Student: The target is a Uma2 family endonuclease from unclassified Quinella.

Target sequence: MATEIFRESYDDYEIIGGEKFMAPSADLWHNTVVINLISTIGVYAKERQLGFVFSDSLDVHFPDGNLFKPDFAFISAANSKIVIDNKHSTIHGVPDMVAEIFSRSTMKRDISVKKDIYERNGVKEYWMIDPWRESISVYLLRDGKFELDEIYFNYTDAELNDLTDAERAAVKFEVPVNVLDGFTVKIKNIFGWWLE

Starting nanobody: QVQLVESGGGLVQAGGSLTLSCVASGRTFRRYVLGWFRQAPGKEREFVAAIVWTVDDPNYADSVKGRFTISRDDAKNTVYLQMNSLKPEETAVYYCAATIGYTRPRGMSEDGYWGQGTQVTVSS

This is the structural model for those sequences.
């Protein structure tokens, strides 16, 4: 009892290509973006019984032996048995969608490796989110390969005013959630503060 | 006046290397996706590489992956394409492009700025 009580029983790491990496601490902005994803995509999916959404505290064990803690994961109703079979466990399987929000400690090579692993395991939709530049790069799995579908930027009003009329007309303000057919999320809501 | 000016093209033997540069002027392309396309004689213009400056997460055509490297220097408003292990079929005019956003299937070709192109010739 005493020895078991004093063991570290909670691991805060990922396994990437067979190596352990400690998860860095998130700042206020990173946490805000995660909450905004849950409060938009997660609420929509829950209200319509379309699937499950999880945050960065949940282990996802991929079939190839990689262990990730995605900042955001969506598991569709059609894939729900990887959630329902044991609610007191973690995920053993492949989420339909993941999102990763970059931190200052994230190396460029590590970003590419995570993308390749999500691709090989069959994640259908992957969002790479840069909270400093407020951008979302959307990758979709097509024929076993991630293809960049689109990049969305959260333009400020000043930035929009500096664009030409043609450029301003091309700006997209809503991000389709491709695993939730017909649903879009306003980019301002993903990068929004509570008291605005 | 926005302009994209390519340089660094020329004649090179198969297996050789070239570095292309593209300097943007007239505005900062902070929120732009920058990239390279090429057009061989008698063929359609094809995508080569794009770089999302936000995360430096380059995207490559399958035919060049592992041999070509795209990079950007936002302070100099310049995008680069390092081309290694060049093949004769890569003979083409190479175009620099800049667009806001990256939208399949539109890519960078419909709502962006284009340079005049630089000729790359790879001899057998």
């Amino acid at each position: 009892m005493a020895t078991e009580i004093f063991r570290e029983s909670y691991d805060d790491y990922e396994i990437i290509g067979g190596e352990k990496f400690m998860a860095p601490s998130a700042d206020l902005w990173h946490n805000t973006v995660v909450i905004n994803l849950i409060s938009t995509i997660g609420v929509y999916a829950k209200e319509r019984q379309l699937g499950f959404v999880f945050s960065d505290s949940l282990d996802v064990h991929f079939p190839d032996g990689n262990l990730f803690k995605p900042d955001f994961a969506f598991i569709s109703a059609a894939n729900s048995k990887i959630v329902i079979d044991n609610k007191h466990s973690t995920i053993h399987g492949v989420p339909d969608m993941v999102a990763e929000i970059f931190s200052r400690s994230t190396m460029k090579r590590d970003i590419s490796v995570k993308k390749d692993i999500y691709e090989r395991n069959g994640v259908k939709e992957y969002w790479m989110i840069d909270p400093w530049r407020e951008s979302i790069s959307v990758y979709l799995l097509r024929d076993g390969k991630f293809e960049l579908d689109e990049i969305y930027f959260n333009y400020t009003d000043a930035e929009l005013n500096d664009l030409t009329d043609a450029e301003r007309a091309a700006v997209k303000f809503e991000v389709p959630v491709n695993v939730l057919d017909g649903f879009t999320v306003k980019i301002k809501n993903i990068f929004g503060w509570w008291l605005e | 006046q926005v302009q994209l000016v390519e340089s660094g093209g020329g004649l090179v033997q198969a297996g050789g290397s070239l570095t292309l540069s593209c300097v943007a002027s007239g505005r900062t392309f902070r929120r732009y996706v920058l990239g390279w396309f090429r057009q061989a004689p008698g063929k359609e213009r094809e995508f080569v590489a794009a770089i999302v400056w936000t995360v430096d997460d380059p995207n490559y055509a399958d035919s060049v992956k592992g041999r070509f490297t795209i990079s950007r220097d936002d302070a100099k408003n310049t995008v680069y394409l390092q081309m290694n292990s060049l093949k004769p079929e890569e003979t083409a005019v190479y175009y620099c492009a800049a667009t806001i956003g990256y939208t399949r299937p539109r890519g960078m070709s419909e709502d962006g700025y284009w340079g005049q192109g630089t000729q790359v010739t790879v001899s057998s």

Tutor: All the structures and binding changes here are a computational model's predictions, not experimental observations.

Student: Numbering each chain sequentially, the first mutation is R31K in the nanobody's CDR1. R31 lies against the target's F153 and Y155, forms a salt bridge with E159 and hydrogen-bonds to R133's backbone. What happens?

Tutor: The variant ranks higher and becomes the working design. Lysine keeps the aromatic contacts and salt bridge, trading the R133 bond for hydrogen bonds to the target's N154 and Y155. Its smaller tip probably fits better.

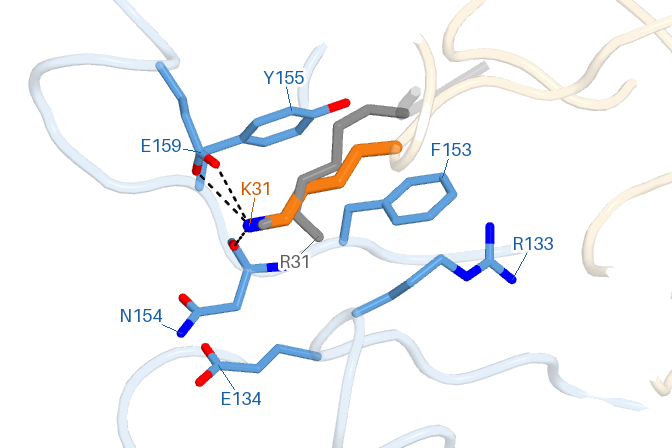
R31K near target F153, N154, Y155 and E159, with the old side chain gray, the new one orange and target residues blue. Each close-up shows one of several predicted models, with close polar atoms joined by dashes; some don't hold up in repeat predictions, and the text doesn't count them.

Student: In CDR3, I100 rests against the target's L163 and E167. How does I100N fare?

Tutor: It underperforms in silico. Asparagine hydrogen-bonds to the backbone of target E167, but that apparently cannot replace the nonpolar packing.

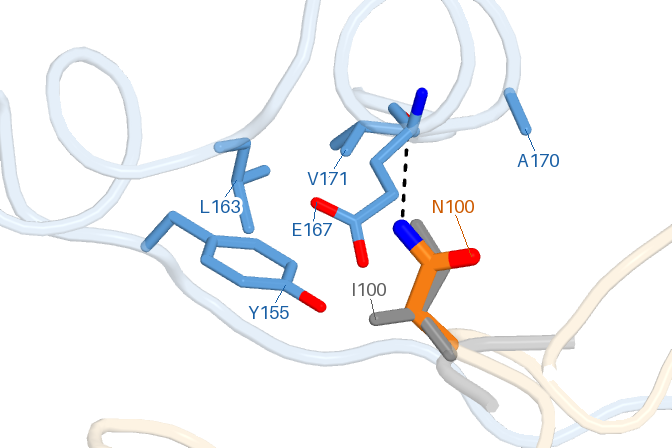
I100N beside target L163 and E167.

Student: What about I100P with N59H? In CDR2, N59 only grazes target L148.

Tutor: The pair ranks lower. H59 has no lasting contact, and proline keeps target E167 but loses L163. Proline may also constrain the loop, though either mutation could be responsible.

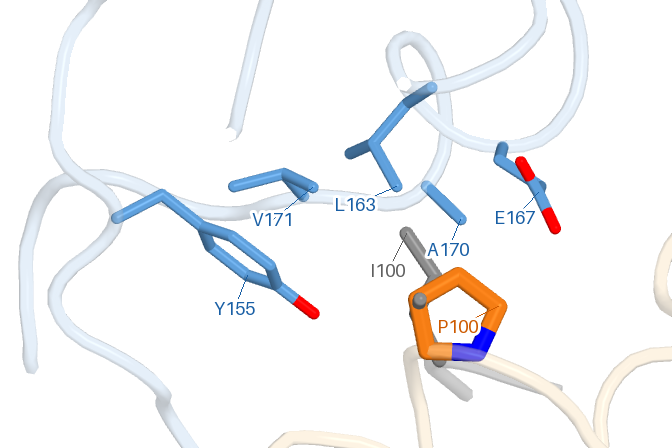
I100P near target L163 and E167.

Student: And I100R, putting a positive charge beside target E167?

Tutor: It is predicted to diminish binding sharply. The nanobody shifts, K31 loses its hydrogen bond to target Y155, and arginine merely brushes its neighbors without forming a salt bridge. This spot seems to prefer nonpolar packing despite the nearby acid.

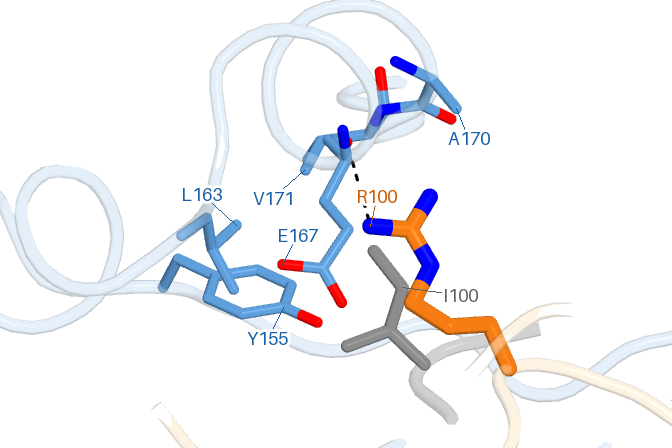
I100R amid target Y155, E167, A170 and V171.

Student: Next come K31W and V55Y. K31 has its hydrogen bonds and salt bridge, while CDR2's V55 skims the target's K108 and I111.

Tutor: This variant underperforms in silico. In a shifted pose, Y55 gains packing and a hydrogen bond to target D130. W31 still packs but gives up lysine's polar contacts. That loss may outweigh the gains, but the mutations aren't separated.

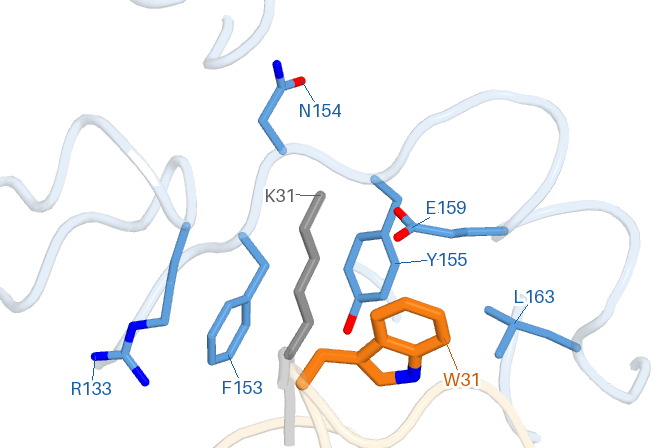
K31W next to target F153, Y155 and E159.

Student: In the working design, CDR2's T54 has no stable contact. What does T54V do?

Tutor: It is predicted to boost binding and is carried forward. The pose moves, settling valine against the target's R133, I151 and F153 and bringing the nanobody's V55 onto target M128, although K31 loses its bonds to target N154 and Y155. Replacing a hydroxyl with a methyl likely suits this largely hydrophobic patch.

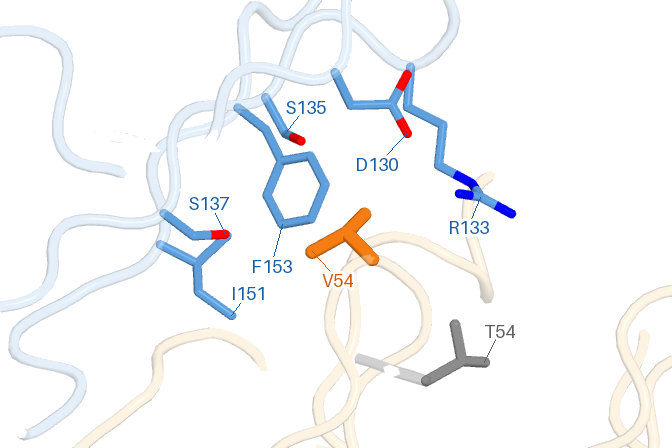
T54V near target R133, I151 and F153, with the old binder laid onto the new pose.

Student: How about D57T with Y102W? CDR2's D57 hydrogen-bonds to target Y139 and touches L148. CDR3's Y102 leans on that same leucine, and its backbone bonds to target E150.

Tutor: Together they rank lower. Tryptophan adds packing against target E150 and a hydrogen bond to L148's backbone, while threonine touches target Y139 without bonding to it. Losing that bond is a plausible cost, though this variant alone cannot assign blame.

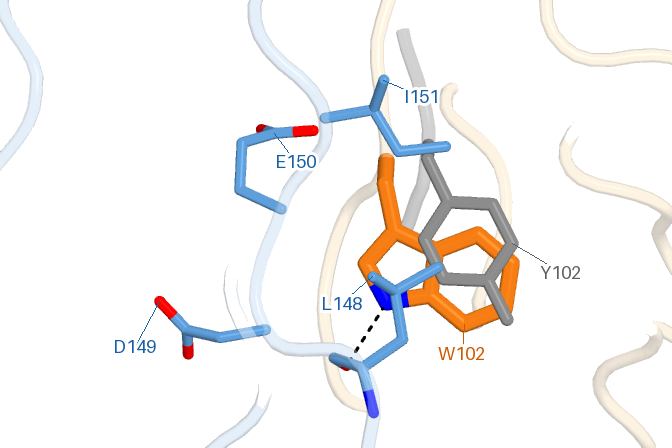
Y102W alongside target L148 and E150.

Student: CDR3's T103 makes no consistent contact. Does T103S matter?

Tutor: It ranks about level, so threonine stays. Serine finds no partner either, and I100's lost contact with target L163 seems to cost little.

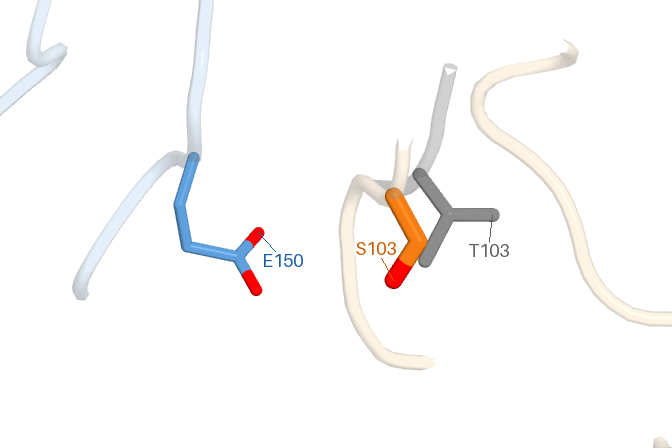
T103S with target E150.

Student: G101, in the same loop, lightly touches target E150. What about G101N?

Tutor: It underperforms in silico. Asparagine only grazes target A170. The contacts don't explain the drop; perhaps the loop needs glycine's flexibility.

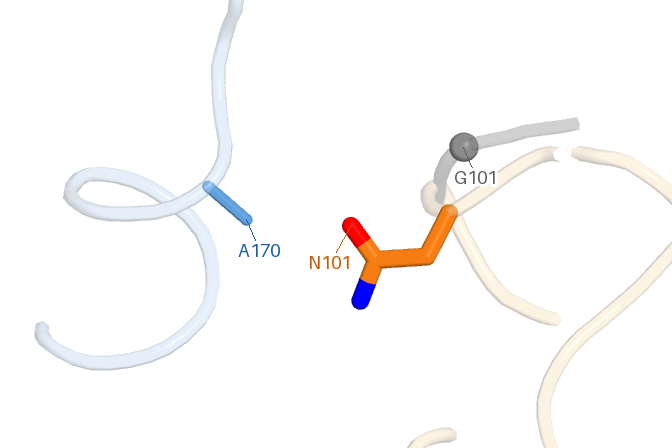
G101N with target A170.

Student: Now V52R with R104N. CDR2's V52 sits against target I151. CDR3's R104 lies near the target's like-charged R142, but forms salt bridges with E147 and D149 and bonds to L148's backbone.

Tutor: The combination is predicted to diminish binding. R52 contacts the target's L148 and I151, but N104 disengages, and the nanobody's D57 loses its bond to target Y139. Removing the repulsion probably doesn't repay the lost salt bridges, though R52 could also contribute.

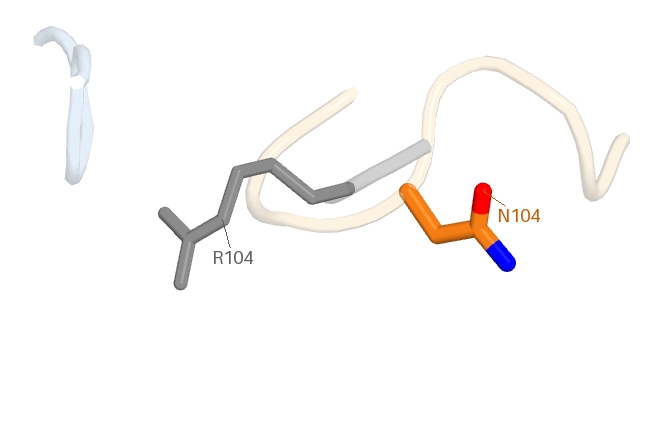
R104N, with the old binder laid onto the new pose and no target residue close enough to draw.

Student: CDR2's W53 just reaches target R133. How does W53F compare?

Tutor: It ranks far lower. Phenylalanine packs against that arginine, but the nanobody's T28, V54 and V55 lose contact with the target's E159, F153 and M128, respectively. Tryptophan's bulk may help position the loops, since its own contacts don't explain so large a drop.

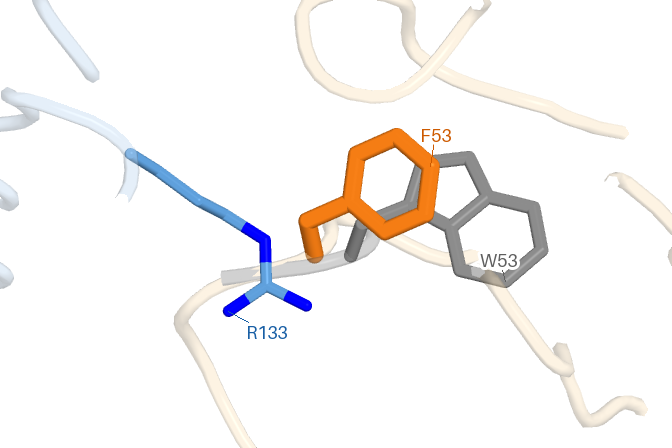
W53F beside target R133.

Student: Suppose Y102W is paired with G112A. Y102 contacts the target's L148 and E150, while CDR3's G112 has no regular partner.

Tutor: This variant outperforms the working design in silico and replaces it. Tryptophan again adds packing on target E150 and bonds to L148's backbone, presumably through its ring NH. The nanobody's K31 regains its bond to target N154, and Y32 takes over target L163 from I100. A112 stays out of contact but might shape the loop, so neither mutation gets sole credit. The result does cast suspicion on D57T in the earlier pairing.

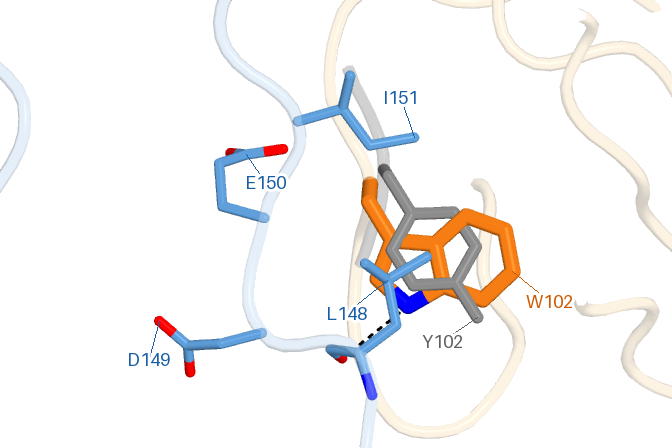
Y102W along target L148, D149, E150 and I151.

Student: I100 now nestles against the target's E167, A170 and V171. What does I100L give?

Tutor: A lower rank. Leucine touches the target's L163 and E167 but leaves A170 and V171, and Y32 loses its contact with that L163. Isoleucine's branching seems to matter as well as its hydrophobicity.

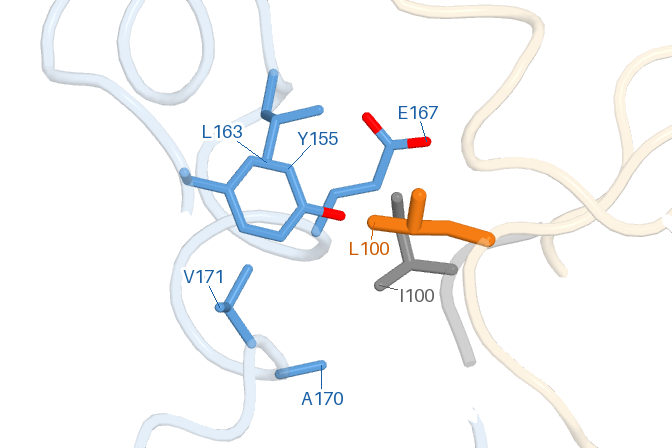
I100L among target L163, E167, A170 and V171.

Student: And T103S in this working design, where T103 still lacks a partner?

Tutor: Predicted binding is essentially unchanged, and threonine is kept. Neither residue engages the target, which probably explains the tolerance.

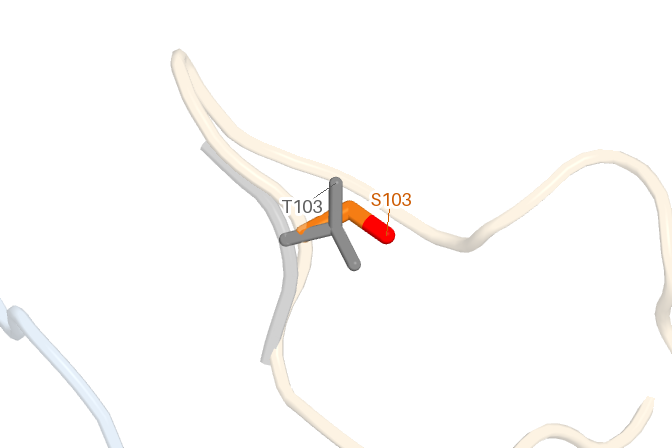
T103S, with no target residue near enough to draw.

Student: What about G101N here, with G101 still skimming target E150?

Tutor: It underperforms in silico again. Asparagine brushes target A170, which I100 no longer packs against, and the nanobody's K31 and Y32 also lose contacts. The added side chain may disturb the surrounding fit.

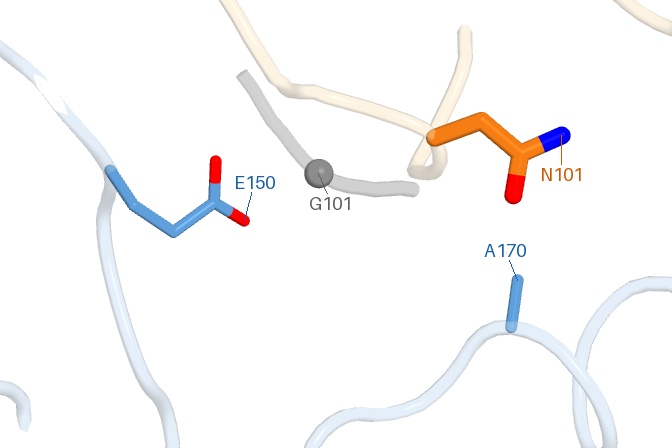
G101N near target E150 and A170.

Student: Which design comes out best overall?

Tutor: The one carrying R31K, T54V, Y102W and G112A. It ranks far higher than the start, and its interface is predicted with confidence.

Final nanobody: QVQLVESGGGLVQAGGSLTLSCVASGRTFRKYVLGWFRQAPGKEREFVAAIVWVVDDPNYADSVKGRFTISRDDAKNTVYLQMNSLKPEETAVYYCAATIGWTRPRGMSEDAYWGQGTQVTVSS

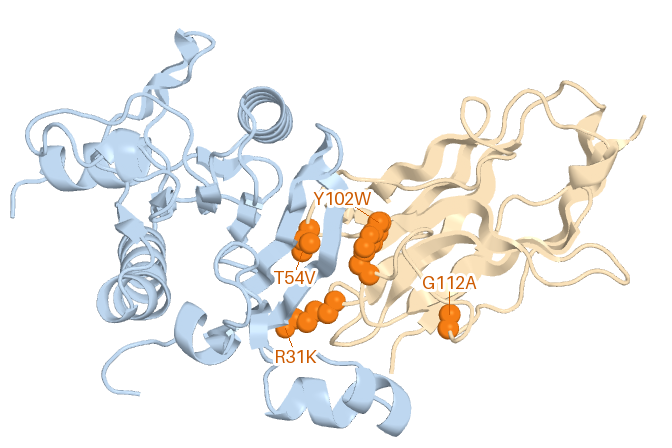
The final complex, with the target pale blue, the nanobody pale orange and side chains that differ from the start as orange spheres.

Student: So what does this target want from a binder?

Tutor: The predictions favor closely fitted nonpolar side chains bordered by polar contacts. In CDR1, they favor lysine at 31, lying across the target's F153 and Y155 and pairing with E159, while the nanobody's R27 and Y32 engage target D162 and E167.

In CDR2, they favor valines at 52 and 54 over the target's I151 and F153 patch, tryptophan at 53, and probably aspartate at 57 to bond with target Y139. In CDR3, they favor isoleucine at 100 against the target's E167, A170 and V171, glycine at 101, and tryptophan at 102 along the target's L148 strand, accompanied by alanine at 112. Position 103 accepts threonine or serine.

They argue against polar, charged or differently branched residues at 100, asparagine at 101 and phenylalanine at 53. More tentatively, because those mutations come in pairs, they argue against giving up the polar contacts at 31, 57 and 104.